Interviewer: The target is a HotDog ACOT-type domain-containing protein from Eubacteriales, possibly just one domain of it, with this sequence: MELATRKFVRPEHLNHHQTLYAGYISECMTEAAFIALACTLGHTDHVVLAAMNDIRITKPTKAGEIVELFWEVSHVGTTSVEFRITGQSMLNQENRFSGKIVFVTVDDEGKKTPHHLKS

The starting binder is a nanobody, numbered sequentially rather than by an antibody scheme: DVQLVESGGGLVQPGGSLRLSCAASGDISSIVLMGWYRQAPGKQRELVATITIEGYTQYADSVKGRFTISRDNAKNTVYLQMNSLRPEDTAVYYCNAISEPLPDLFIDYWGQGTLVTVSS

Modelled complex:
Amino acid sequence: MELATRKFVRPEHLNHHQTLYAGYISECMTEAAFIALACTLGHTDHVVLAAMNDIRITKPTKAGEIVELFWEVSHVGTTSVEFRITGQSMLNQENRFSGKIVFVTVDDEGKKTPHHLKS
Amino acid sequence: DVQLVESGGGLVQPGGSLRLSCAASGDISSIVLMGWYRQAPGKQRELVATITIEGYTQYADSVKGRFTISRDNAKNTVYLQMNSLRPEDTAVYYCNAISEPLPDLFIDYWGQGTLVTVSS
């Protein structure tokens, strides 16, 4: 797994239970997935986010924590790439959430086109 | 750069107390949290306690209820009050500061360490 980014959890990122809000988790995972795409493809042009799958929140995260978002390629299609994103506490390496983000490569007309990634 | 100056380590009997201090100086405006780690001989460095600039604290389970982390915001100094010390608390204690000078860019700073010995 590769590190994409780190996020300091602030009070405005919390739900009414004082734990990390699921909507913000989805935002962080999308950002991490675009970083993963840039690292893998060398650019982010002519791609669309096609799916967000299997988002799991396995443990709560509170204000004052720093979460590390890691990525790995979990599937490579002809015109698609899927990343697994995992959020861990920086301080104790505990897994907090995970999910899968799928991108599809497209041409100037929006039609699917091969990406030529190494699998 | 951030400079960290630690003090307060030493030799103490089981059941005793020590207070560690760590003063931060330099480019301190971007510090988001400070804390203490420890490393015993032959073991990996482990988290002890952290505190954010807003005052949120976290503790390792092994020290919860015995150790208290606090911060003097005016002095940019954190303290670790260690009570009911045990021989297994013997370690080099390191002050840590984490800064965020740019969004999502985190830089770790470490002190030189201070030895705490709890002898039976």

Where do they meet?

Designer: Around the target strand carrying R6, K7 and F8, and the nearby I66. The binder's F106 lies across all of these, while its D104 and E100 form salt bridges with target K7 and R10. Other binder residues reach target P11, A63, M90 and L91. Every structure and binding effect here is a prediction, and none of these binders has been made or tested.

Interviewer: Each step is compared with the best design so far, the parent sequence. What does Y56R do, in CDR2?

Designer: It is predicted to bind more weakly. Y56 rests against target P11 and A63, and the arginine variant has no reliable pose. A flat ring suits those small nonpolar residues, probably better than a flexible, charged chain does.

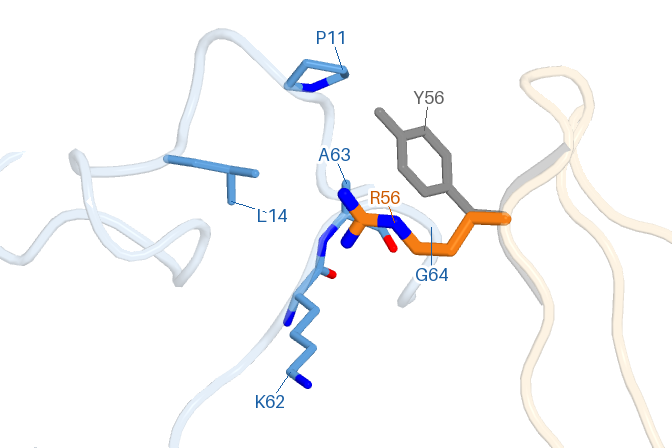
Y56R overlaid on the parent's pose near target P11 and A63, with the old side chain gray, the new one orange and target residues blue. Each close-up shows one of several predicted models, with close polar atoms joined by dashes; the text follows the consensus of the predictions, so the two can differ.

Interviewer: And Q58Y, in the same loop?

Designer: Computed binding goes down. Q58 only grazes target E65 and L91, and with tyrosine the complex cannot be placed with confidence. Giving up such faint contacts does not explain the loss.

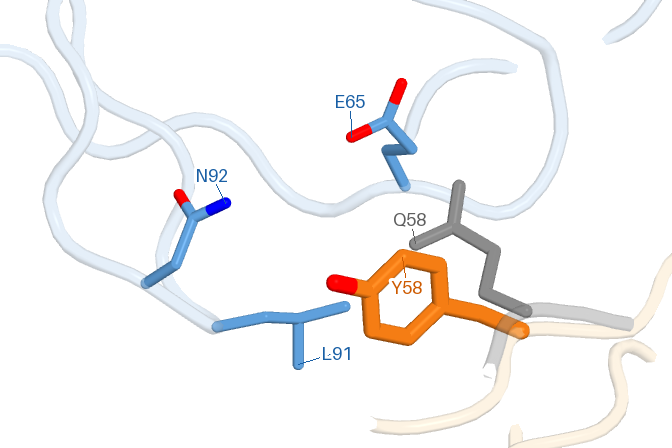
Q58Y beside target E65, L91 and N92.

Interviewer: What about D104S, in CDR3?

Designer: That is a predicted loss. D104 lies against target K7 and pairs with its positive charge, though it also sits near the like-charged E31. The serine variant's pose is uncertain, but losing the salt bridge plausibly costs more than easing the repulsion returns.

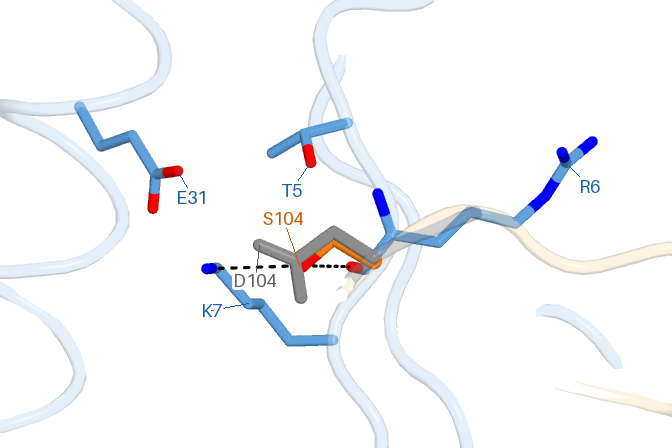
D104S with target T5, R6, K7 and E31.

Interviewer: How does T52R fare, in CDR2?

Designer: The modelled interaction gets weaker. T52 nestles against target F8 and G64, whereas the arginine variant settles into no dependable pose. Glycine lets a partner come close to the backbone, so there may be little room for a long side chain.

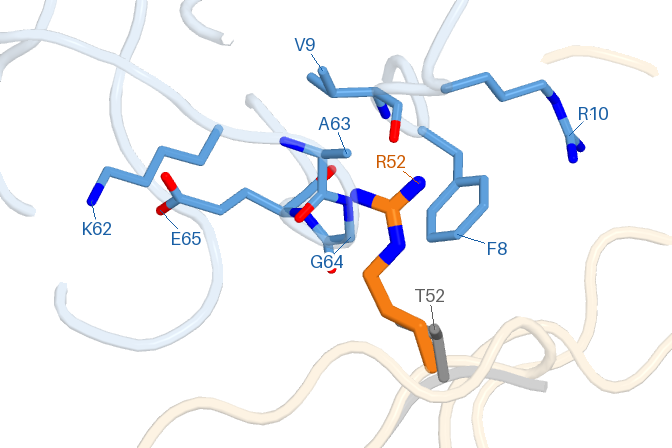
T52R superimposed on the parent's pose, with target residues including F8, R10 and G64.

Interviewer: L33M swaps one hydrophobic residue for another in CDR1. What happens?

Designer: It is expected to hurt. L33 touches target I66, and no trustworthy pose emerges with methionine. Perhaps branched leucine fits there better than a more flexible chain.

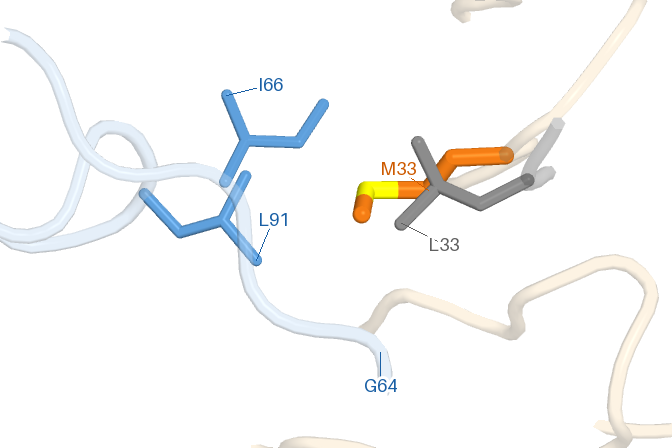
L33M near target G64, I66 and L91.

Interviewer: And F106H, in CDR3?

Designer: This variant is predicted to bind more weakly, and its placement is doubtful. F106 spans target R6, K7, F8 and I66, where the carbon portions of the charged side chains can add to the nonpolar surface. Histidine keeps a ring, but is probably too small and polar for that patch.

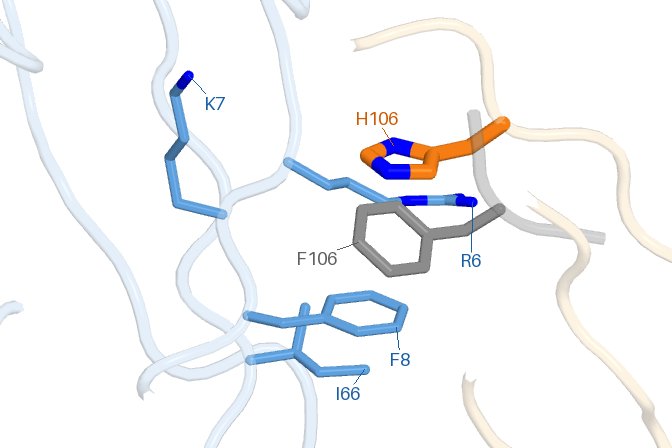
F106H against target R6, K7, F8 and I66.

Interviewer: What does D104Y do?

Designer: Computed binding falls. Tyrosine cannot reproduce the aspartate's salt bridge to target K7, and no convincing pose shows it finding anything else. Bulk apparently does not substitute for the charge.

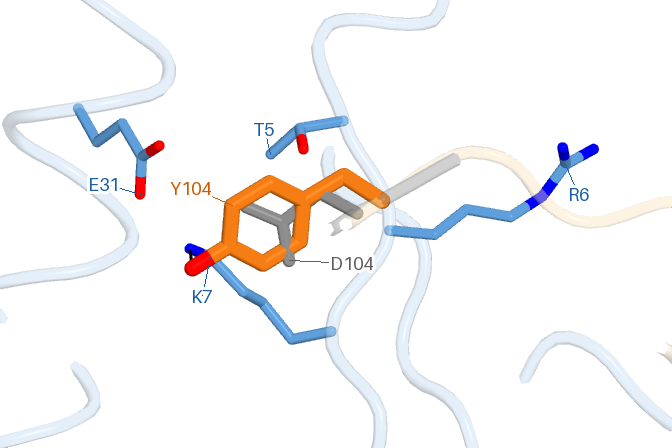
D104Y among target T5, R6, K7 and E31.

Interviewer: And T52S?

Designer: A predicted gain. Serine keeps the contact with target F8 and gives up the one with G64, while binder E54 now meets target P11. Removing threonine's methyl group may let CDR2 settle differently, and a preference for something small would also fit the arginine result. T52S joins the parent sequence.

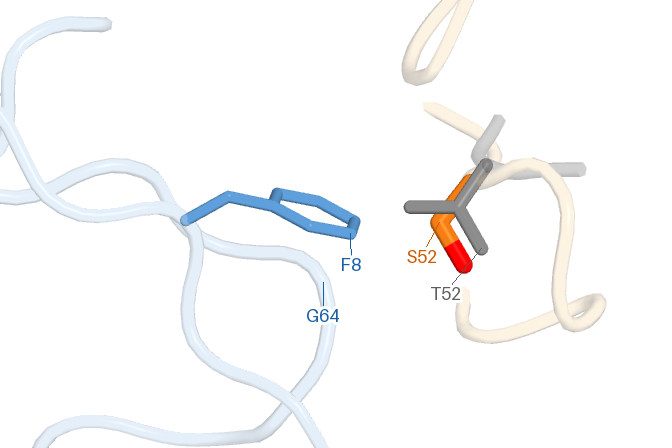
T52S next to target F8 and G64.

Interviewer: What does Q58Y do with that serine in place?

Designer: Computed binding stays about the same. In this parent, Q58 leans on target E65, and tyrosine leans on L91 instead. It looks like an even trade of contacts, so the glutamine stays.

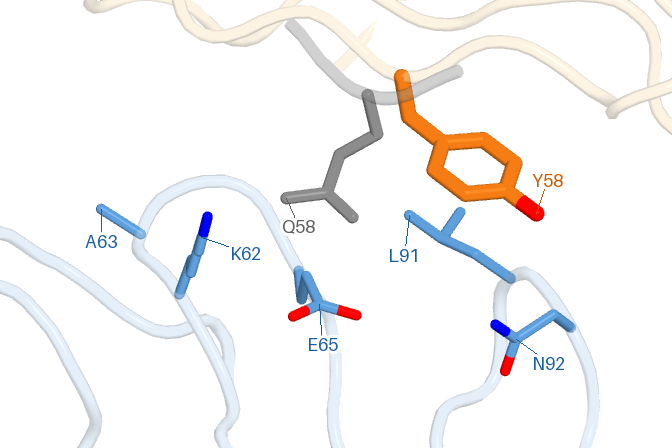
Q58Y with surrounding target residues, including E65, L91 and N92.

Interviewer: How about F106S?

Designer: It is predicted to bind much more weakly, with no credible pose. Serine is far too short to cover target R6, K7, F8 and I66 as the phenyl ring does. Taken with histidine, this suggests the position needs a large nonpolar side chain.

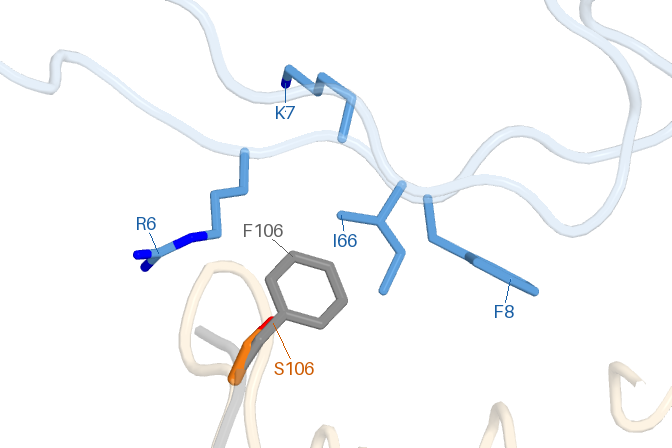
F106S laid over the parent's pose at target R6, K7, F8 and I66.

Interviewer: What is the result of D104Q?

Designer: The modelled interaction weakens. Glutamine makes hydrogen bonds to target T5 and E31 and removes the charge repulsion, but it loses both the contact and the salt bridge with K7. Serine, tyrosine and glutamine all lack the negative charge, which points to that pairing as the common cause.

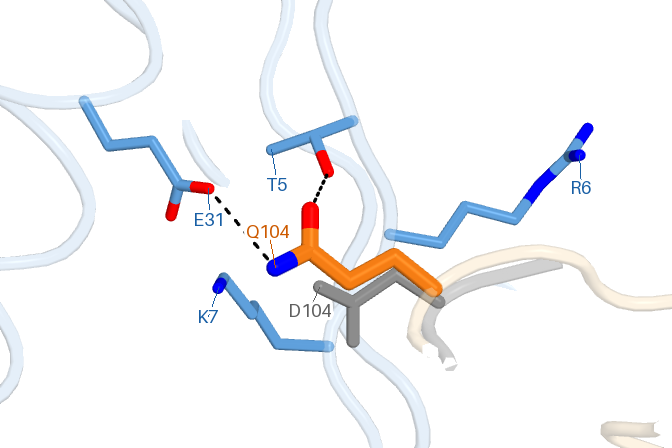
D104Q alongside target T5, R6, K7 and E31.

Interviewer: And D108F, further along CDR3?

Designer: It is expected to help. D108 has no consistent contact with the target, whereas phenylalanine reaches target R6 and M90. The ring likely adds buried surface against the methionine and the arginine's side chain. The parent sequence is now T52S+D108F.

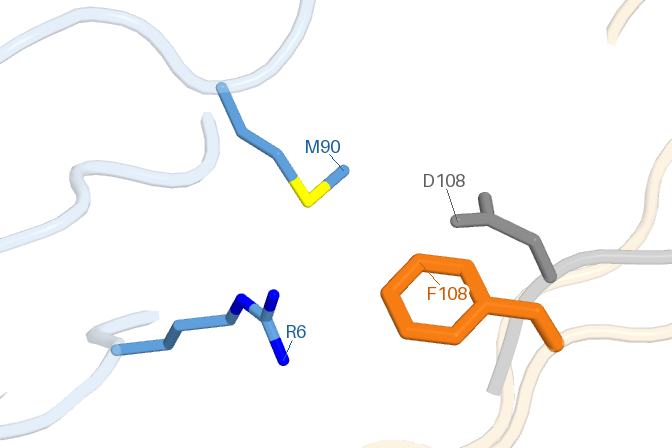
D108F with target R6 and M90.

Interviewer: What comes of T50V, in CDR2?

Designer: Predicted binding is essentially unchanged. Threonine and valine have nearly the same shape, and both touch target L91. The hydroxyl seems to matter little either way, and T50 is retained.

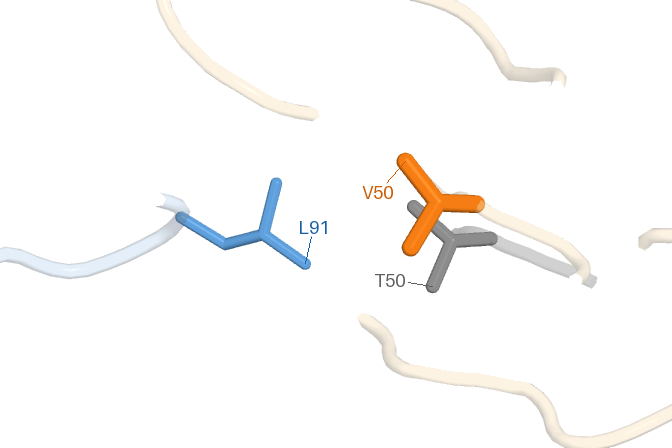
T50V beside target L91.

Interviewer: And F108K?

Designer: There is no clear predicted gain or loss. Lysine keeps the contact with target M90 but not R6, and binder framework residue L47 loses touch with target L91. The contacts don't explain why this costs so little. Still, an aromatic ring appears unnecessary, and reaching M90, which lysine's carbon chain does and aspartate does not, may be what counts. F108 stays.

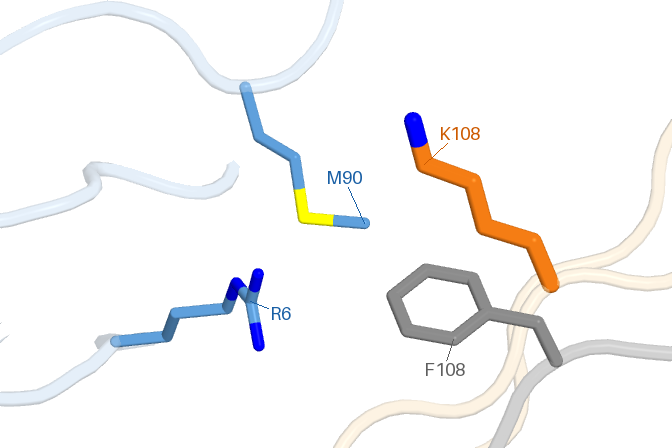
F108K near target R6 and M90.

Interviewer: What about I98L, in CDR3?

Designer: Computed binding drops sharply. I98 sits against target I66 and M90, and the leucine variant has no pose to rely on. The two residues have the same size and similar hydrophobicity, so shape is the likely reason. Isoleucine branches closer to the backbone, which may matter for the fit or for supporting the loop.

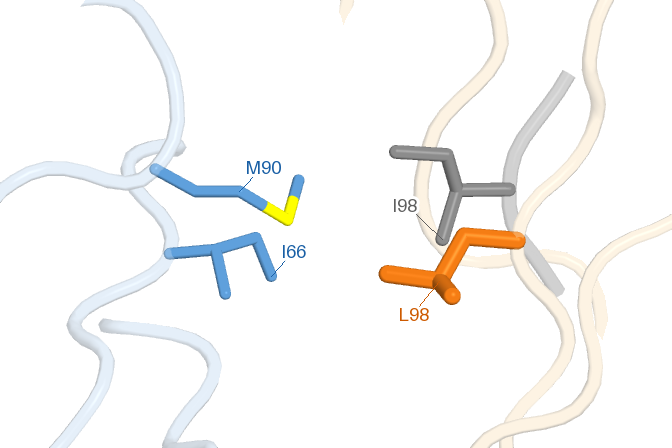
I98L with target I66 and M90.

Interviewer: What does Q58Y do on the T52S+D108F parent?

Designer: Here it is predicted to bind more tightly, and it is carried forward. Tyrosine again exchanges the glutamine's contact with target E65 for one with L91, but now it also forms a hydrogen bond to N92. That bond may tip the balance. This parent differs only by D108F from the one where the mutation was neutral, so F108 may subtly shift how the binder sits.

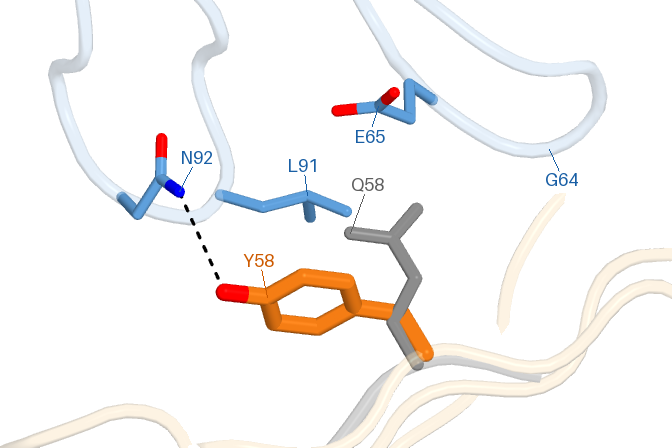
Q58Y amid target G64, E65, L91 and N92.

Interviewer: Which design comes out best overall?

Designer: T52S+Q58Y+D108F. It is predicted to bind far more tightly than the start, though its modelled interface is only moderately confident. Its sequence is: DVQLVESGGGLVQPGGSLRLSCAASGDISSIVLMGWYRQAPGKQRELVATISIEGYTYYADSVKGRFTISRDNAKNTVYLQMNSLRPEDTAVYYCNAISEPLPDLFIFYWGQGTLVTVSS

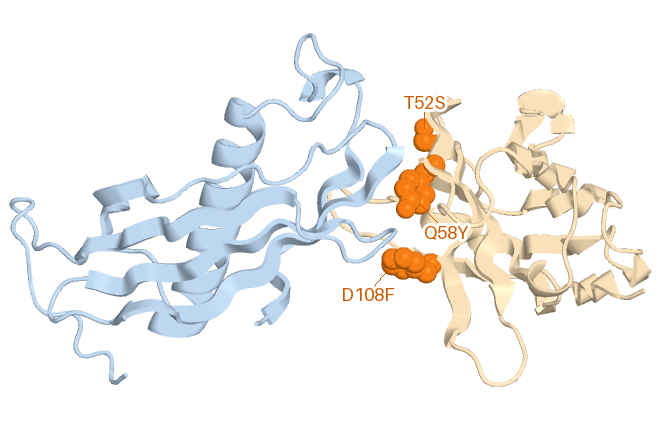
The whole final complex, with the target pale blue, the binder pale orange and the side chains that differ from the start as orange spheres.

Interviewer: So what does this target want from a binder?

Designer: The predictions favor a well-fitted nonpolar center with charge pairs beside it. On the binder, that means phenylalanine at 106 over target R6, F8 and I66, and isoleucine at 98 against I66. These positions show the largest predicted losses. A negative charge at 104 is favored for target K7, and E100 pairs with R10, although no step tests it.

In CDR2, they favor a small serine at 52 by target F8 and a tyrosine at 56 over P11 and A63. Position 108 does best with a side chain that reaches target M90, whether phenylalanine or lysine. Tyrosine at 58 can engage target L91 and N92, but its predicted benefit appears only with S52 and F108 both present. Position 50 accepts threonine or valine.

The predictions disfavor arginine at 52 or 56, smaller polar residues at 106 and neutral replacements at 104. Even conservative hydrophobic swaps at 33 and 98 are expected to hurt, so shape seems to matter as much as chemical class near target I66.